# Designing a minibinder against a Pseudomonadota metal-binding protein

The target was a metal-binding protein from Pseudomonadota, or possibly one domain of it.

Target sequence: MRRPLLALALGLGLAGVAAAESATLTVHKDPNCGCCGAWVEHMTAAGFRVEVRNTHDLVSVKQAHGVPRGLASCHTAVIEGHVIEGHVPAEDVRRFLAEARSGEGLAVPGMPVGSPGMEVPGHGTDDYQVVRFRAGESGGEVYSRHP

Starting binder: RRLRRRLERDFREFLEFMREFRRRMRDSYRNGSYGRTYTFTFGGRTFTFTDDDGSYYPDFSSIFEIFRTLYRLLQ

Backbone model:
Amino acid sequence: MRRPLLALALGLGLAGVAAAESATLTVHKDPNCGCCGAWVEHMTAAGFRVEVRNTHDLVSVKQAHGVPRGLASCHTAVIEGHVIEGHVPAEDVRRFLAEARSGEGLAVPGMPVGSPGMEVPGHGTDDYQVVRFRAGESGGEVYSRHP
Amino acid sequence: RRLRRRLERDFREFLEFMREFRRRMRDSYRNGSYGRTYTFTFGGRTFTFTDDDGSYYPDFSSIFEIFRTLYRLLQ
């Protein structure tokens, strides 16, 4: 039979390729947050597959994902079940995902000047910390320091 | 020139306000004491925030983007 065998082989190949794709970073942000969008661009440029979910109710998103109040920022992202809160540098996220345990996340509290998406020419970079935390728990530990 | 200096001053004051708020937010988190009202003044205006049960982090992004855009245009 002259044609059906080629179509079957292509179908199987496509299914296999789709299963091998990188995890998606889902970013929850206010639709009008420019620095959040700039962080999305930073993560995209670093090779992350980003999906944006605009919302006016970040409080509910943060509560659902167990973001500690003292670590909160202007956007909340999730990748492979891990919370990435705020303007976390892509290099820290990549390193974290290679070693992360279930229920762990990273945060940059607030909006430090010079963090990814918060760049201001001539103003340099605030001292800030990336904090590793467990969802729903208080506390956390310094994961990295910036600059 | 006079507008640029005023904008630069106001932007610097706003950035200091964000730093102060972040510091106080972490202090409230560390000691578990919420429901306080914080008052900050910049650009001749007064802003009041309360860290009650529904607050995580105020959305400063709109103000920040206005300043960043104006700062870029005046360079």

All structures and binding outcomes here are predictions drawn from computer models, not measurements.

## Y34H + E65L

Y34H + E65L made predicted binding weaker. In the binder's loop, Y34 had rested against target R69, while E65 on the second helix had touched target G34 and hydrogen-bonded to the C35 backbone. Neither replacement kept a steady contact, and leucine's side chain cannot hydrogen-bond. The starting design remained the reference.

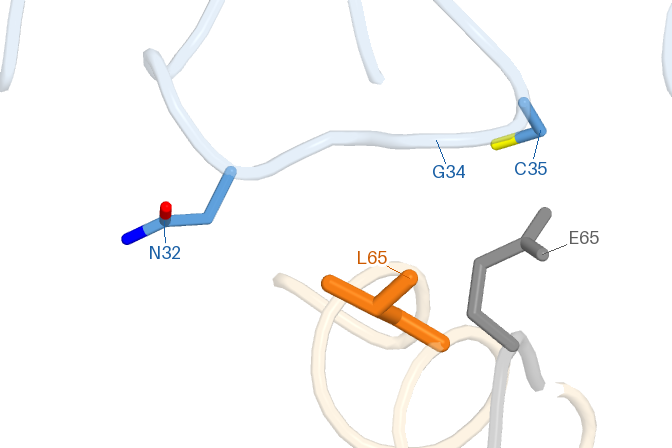
E65L beside target N32, G34 and C35, with the old side chain gray, the new one orange and target residues blue. Dashes in these pictures mark polar contacts in a single prediction; the text follows the consensus of the predictions, so the two can differ.

## Y34F + Y71R

The Y34F + Y71R variant was expected to lose affinity and was dropped. F34 still lay against target R69. On the second helix, Y71 had grazed target P121 and H123, whereas arginine grazed G117 and E119. The binder also shifted, losing a hydrogen bond from its Y56 to the target backbone, which may have contributed.

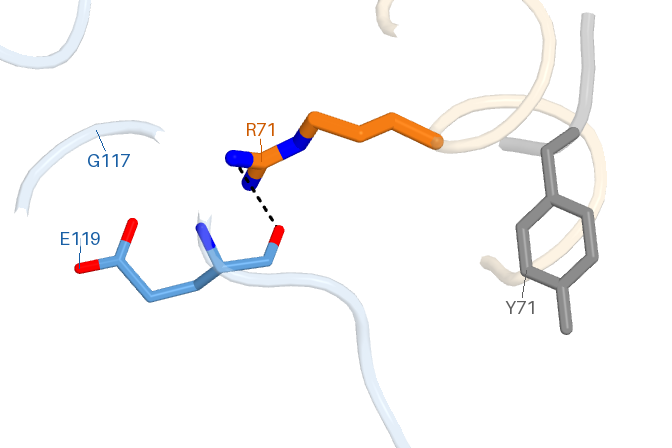
Y71R near target G117 and E119, with the old binder laid onto the new pose.

## R26L + S61A

Modelled engagement of the target by the R26L + S61A variant intensified, making it the reference. On the first helix, R26 had only brushed target G70, but leucine settled against P109, a suitably nonpolar partner. On the second, alanine kept serine's contact with target M111 and gave up C33. Better nonpolar packing perhaps outweighed the hydrogen bonds lost elsewhere.

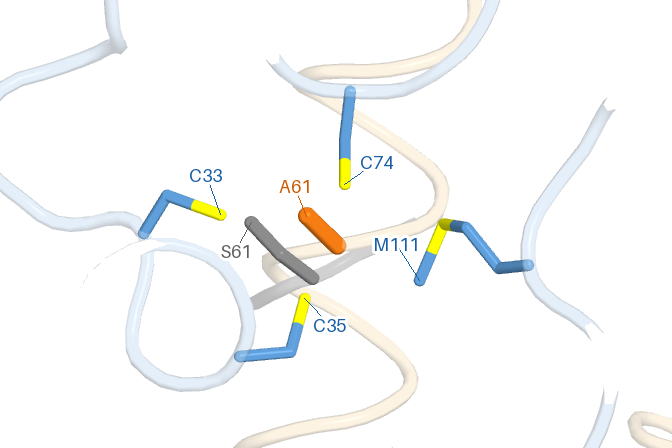
S61A among target C33, C35, C74 and M111.

## R19H + R22N + F64L

R19H + R22N + F64L weakened computed binding, so the reference stood. On the first helix, H19 lost arginine's salt bridge to target D126, and N22 kept G110 but lost P109 and P112. On the second, F64 had spanned target C35, M111, M118 and V120, while leucine reached only M118. Any of these shorter side chains could have been responsible.

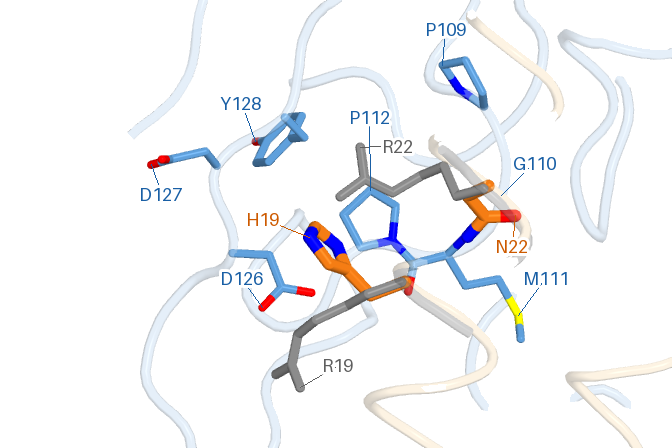
R22N and R19H beside target P109 to P112 and D126 to Y128.

## M25R + G54D + R72L

The M25R + G54D + R72L variant was predicted to gain affinity and became the reference. R25 retained methionine's contact with target G70 and donated a hydrogen bond to the R69 backbone. In the loop, D54 met target A72, where glycine had merely skimmed V59. L72 on the second helix found the nonpolar ring of target P121, whereas arginine had lacked a steady partner. Each edit added contact, so the credit could not be divided.

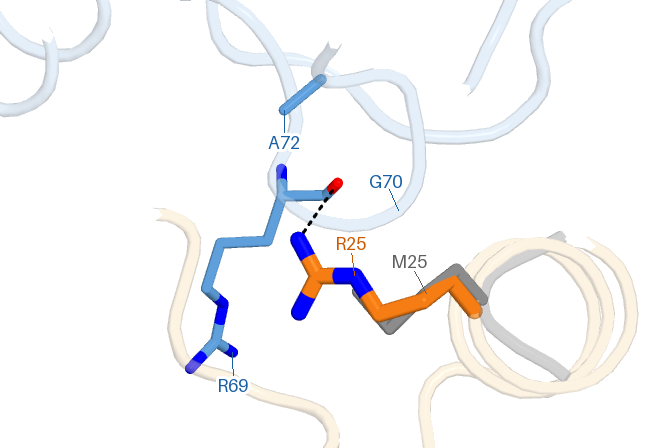
M25R beside target R69, G70 and A72.

## Y29F + Y57D

Predicted engagement by the Y29F + Y57D variant waned, and it was set aside. F29 stayed on the target patch around P68 and L71 but lacked the hydroxyl to bond with the G140 backbone. On the second helix, Y57 had covered target A72, S73, C74, G110 and M111, while aspartate made no lasting contact here. A new salt bridge between binder D54 and target R69 apparently did not compensate.

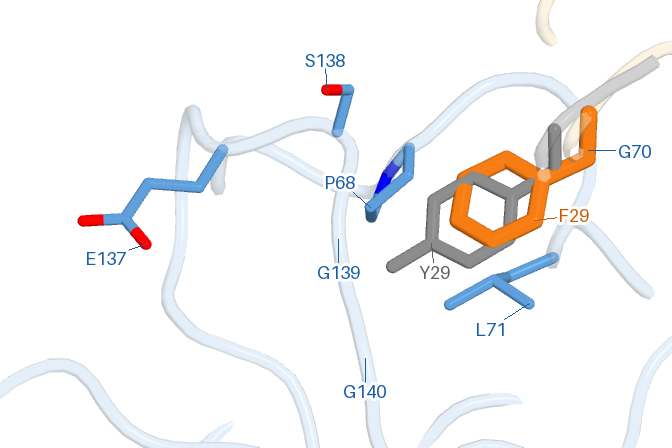
Y29F among target P68, G70, L71 and E137 to G140.

## R22H + D54E

R22H + D54E made modelled binding weaker and was not kept. Histidine hydrogen-bonded to the backbone of target P109 but lost arginine's contacts with G110 and P112. The longer acid at binder position 54 moved from target A72 to R69. Reduced coverage of the target's proline-rich loop was one plausible cause.

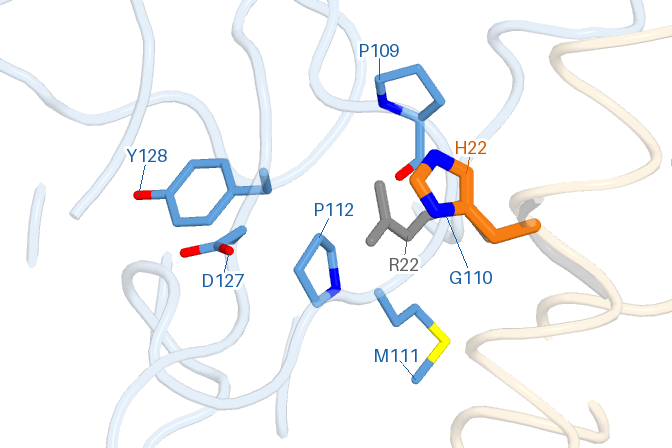
R22H near target P109 to P112, D127 and Y128.

## M18S + Y29F + Y34R + A61K

The M18S + Y29F + Y34R + A61K variant was expected to lose much of its affinity, leaving the reference in place. S18 on the first helix lost methionine's contact with target M111, and F29 again lacked the G140 bond. R34 let go of target R69 and G70, possibly through charge repulsion. K61 formed a salt bridge with target D30, but put a long, charged side chain where alanine had sat close to cysteines and M111.

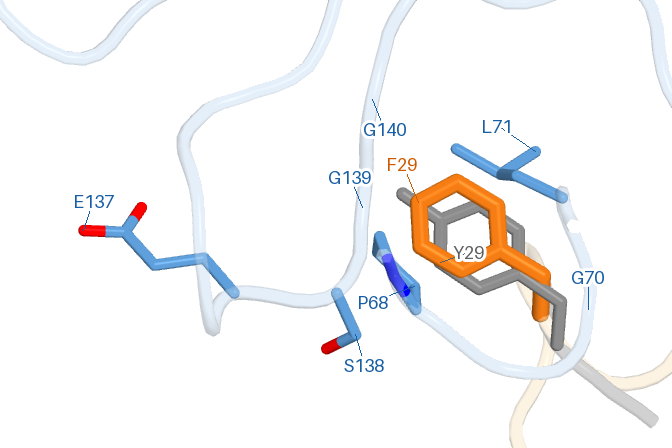
Y29F beside target P68, G70, L71 and E137 to G140.

## D52E + S55M + Y57F + F64L

Computed engagement by the D52E + S55M + Y57F + F64L variant fell sharply, and it was discarded. In the loop, E52 loosened aspartate's contact with target R69. M55 gained packing on target V59 and K62, and F57 kept most of tyrosine's partners, except A72. L64 lost target C35 and V120, again suggesting that leucine covered this nonpolar patch poorly.

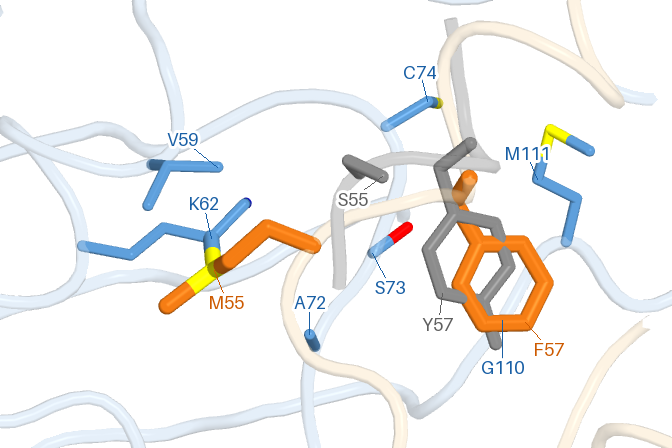
Y57F and S55M among target V59, K62, A72 to C74, G110 and M111.

## R25K + D54Q

R25K + D54Q made little difference to predicted binding, so the reference stayed. Lysine, also a long, positive hydrogen-bond donor, reproduced arginine's contacts with target G70 and the R69 backbone. Q54 kept target A72 and added K62 and R69, suggesting that this position did not need a negative charge.

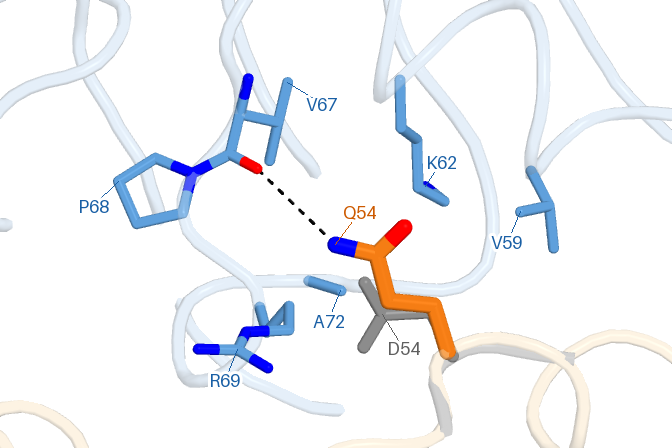
D54Q near target V59, K62, V67 to R69 and A72.

## E16D + Y29F + Y57D

The E16D + Y29F + Y57D variant was predicted to lose affinity and was not carried forward. Neither acid at position 16 of the first helix touched the target steadily. F29 lost target S138 and the G140 bond, and D57 lost all of tyrosine's packing, much as in the earlier variant without E16D.

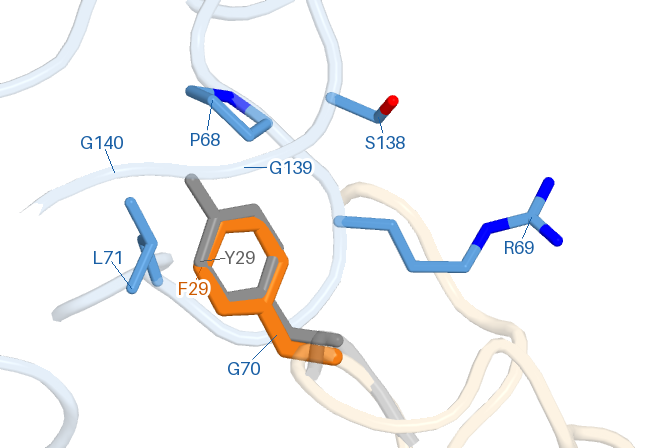
Y29F among target P68 to L71 and S138 to G140.

## R22Y + Y29I + F64E

Modelled engagement by the R22Y + Y29I + F64E variant dropped steeply, and the reference held. No reliable pose emerged, so the new contacts could not be read. The edits removed arginine from the target's P109 region, an aromatic ring from its P68 region and another from beside M118 and V120. Placing glutamate on that last, nonpolar patch was plausibly costly.

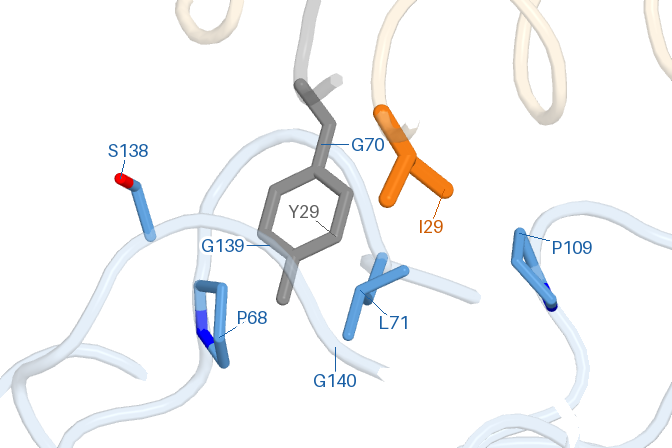
Y29I with target P68, G70, L71, P109 and S138 to G140.

## F11M + L26F + Y57H + F64Q

F11M + L26F + Y57H + F64Q made computed binding far weaker and was dropped. On the first helix, M11 only skimmed target V120, where phenylalanine had packed, and F26 traded P109 for L71 and V131. H57 held no steady contact, and polar Q64 left the nonpolar patch for target C33. The binder shifted, perhaps because several aromatic supports went at once.

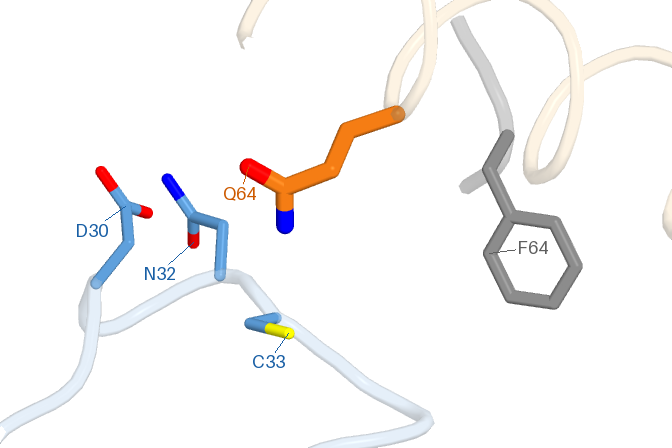
F64Q near target D30, N32 and C33, with the old binder laid onto the new pose.

## R30N + S55A + E65D

The R30N + S55A + E65D variant was expected to roughly keep the affinity of the reference, which it did not replace. N30 lost only arginine's glancing contacts with target Q129, V131 and V142, and A55 brushed V59 as serine had. D65 hydrogen-bonded to the backbone of target G34 and C35, so the shorter acid seemed able to do glutamate's job.

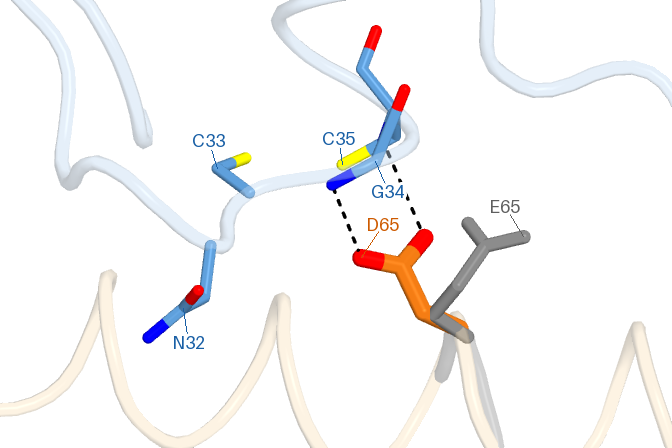
E65D beside target N32 to C35.

## Y29F + Y34L + Y57D + P58E

Predicted engagement by the Y29F + Y34L + Y57D + P58E variant intensified, and it became the reference. F29 lost the G140 bond but stayed on its patch. L34 packed against target R69 and G70, without tyrosine's backbone bond. This time D57 touched target S73, C74 and M111. On the second helix, E58 met target L58, although its charge lay near target D30, which proline had touched. Elsewhere, binder R22 gained a salt bridge to target D126.

Y29F + Y57D alone had fared worse against the same reference, so Y34L, P58E or both reversed the prediction, perhaps by changing how the binder's loop and second helix sat.

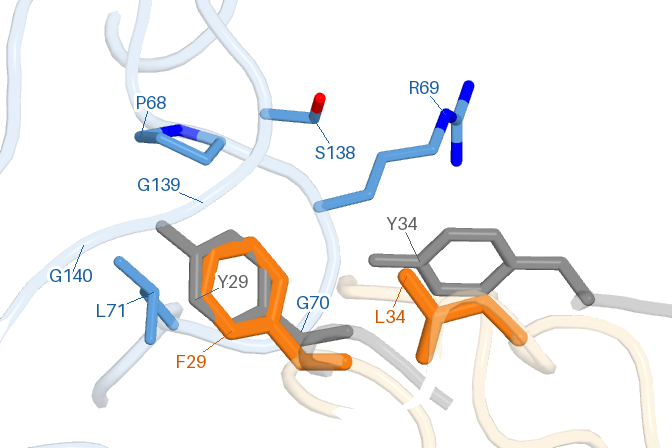
Y29F and Y34L among target P68 to L71 and S138 to G140.

## L26M + L34N

L26M + L34N weakened predicted binding and was not kept. M26 packed against target P109, which leucine had only grazed in this reference. However, the polar N34 lost leucine's contacts with target R69 and G70, and binder F29 slipped off target P68. Those losses were the likelier cause.

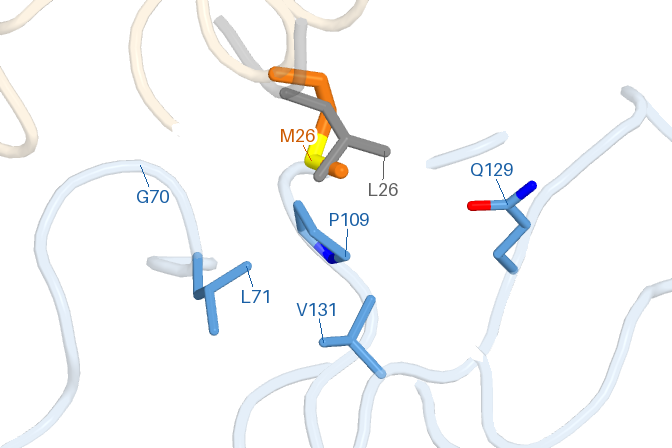
L26M near target G70, L71, P109, Q129 and V131.

## What this target wants from a binder

The best design carried R26L + S61A, then M25R + G54D + R72L, then Y29F + Y34L + Y57D + P58E. Its modelled interface was confident, and its predicted binding far exceeded that of the start.

Final binder: RRLRRRLERDFREFLEFMREFRRRRLDSFRNGSLGRTYTFTFGGRTFTFTDDDDSYDEDFASIFEIFRTLYLLLQ

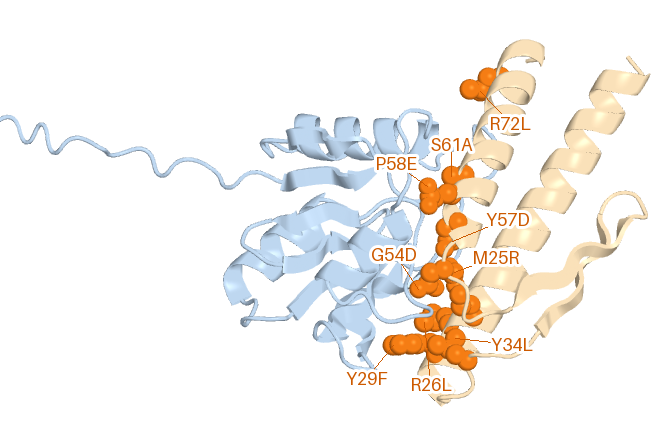
The final complex, with the target pale blue, the binder pale orange and side chains that differ from the start as orange spheres.

Because the edits came in groups, preferences at single positions remained inferences. The predictions favored nonpolar binder side chains on the target's loops: F64 on C35, M118 and V120, F11 on V120, an aromatic ring at 29 on P68 and L71, L34 along R69 and G70, and L72 on P121. Leucine at 26 and a small alanine at 61 also featured in the best design.

Among polar binder positions, the models favored arginines at 19 and 22 near target D126, arginine or lysine at 25, and either acid at 65. Binder R68 and Y71 added hydrogen bonds to the target backbone between G117 and P121. Aspartate at 57 was favored only alongside L34 and E58.

The predictions argued against replacing F64 or R22, placing histidine, arginine or asparagine at binder position 34, or putting lysine at 61.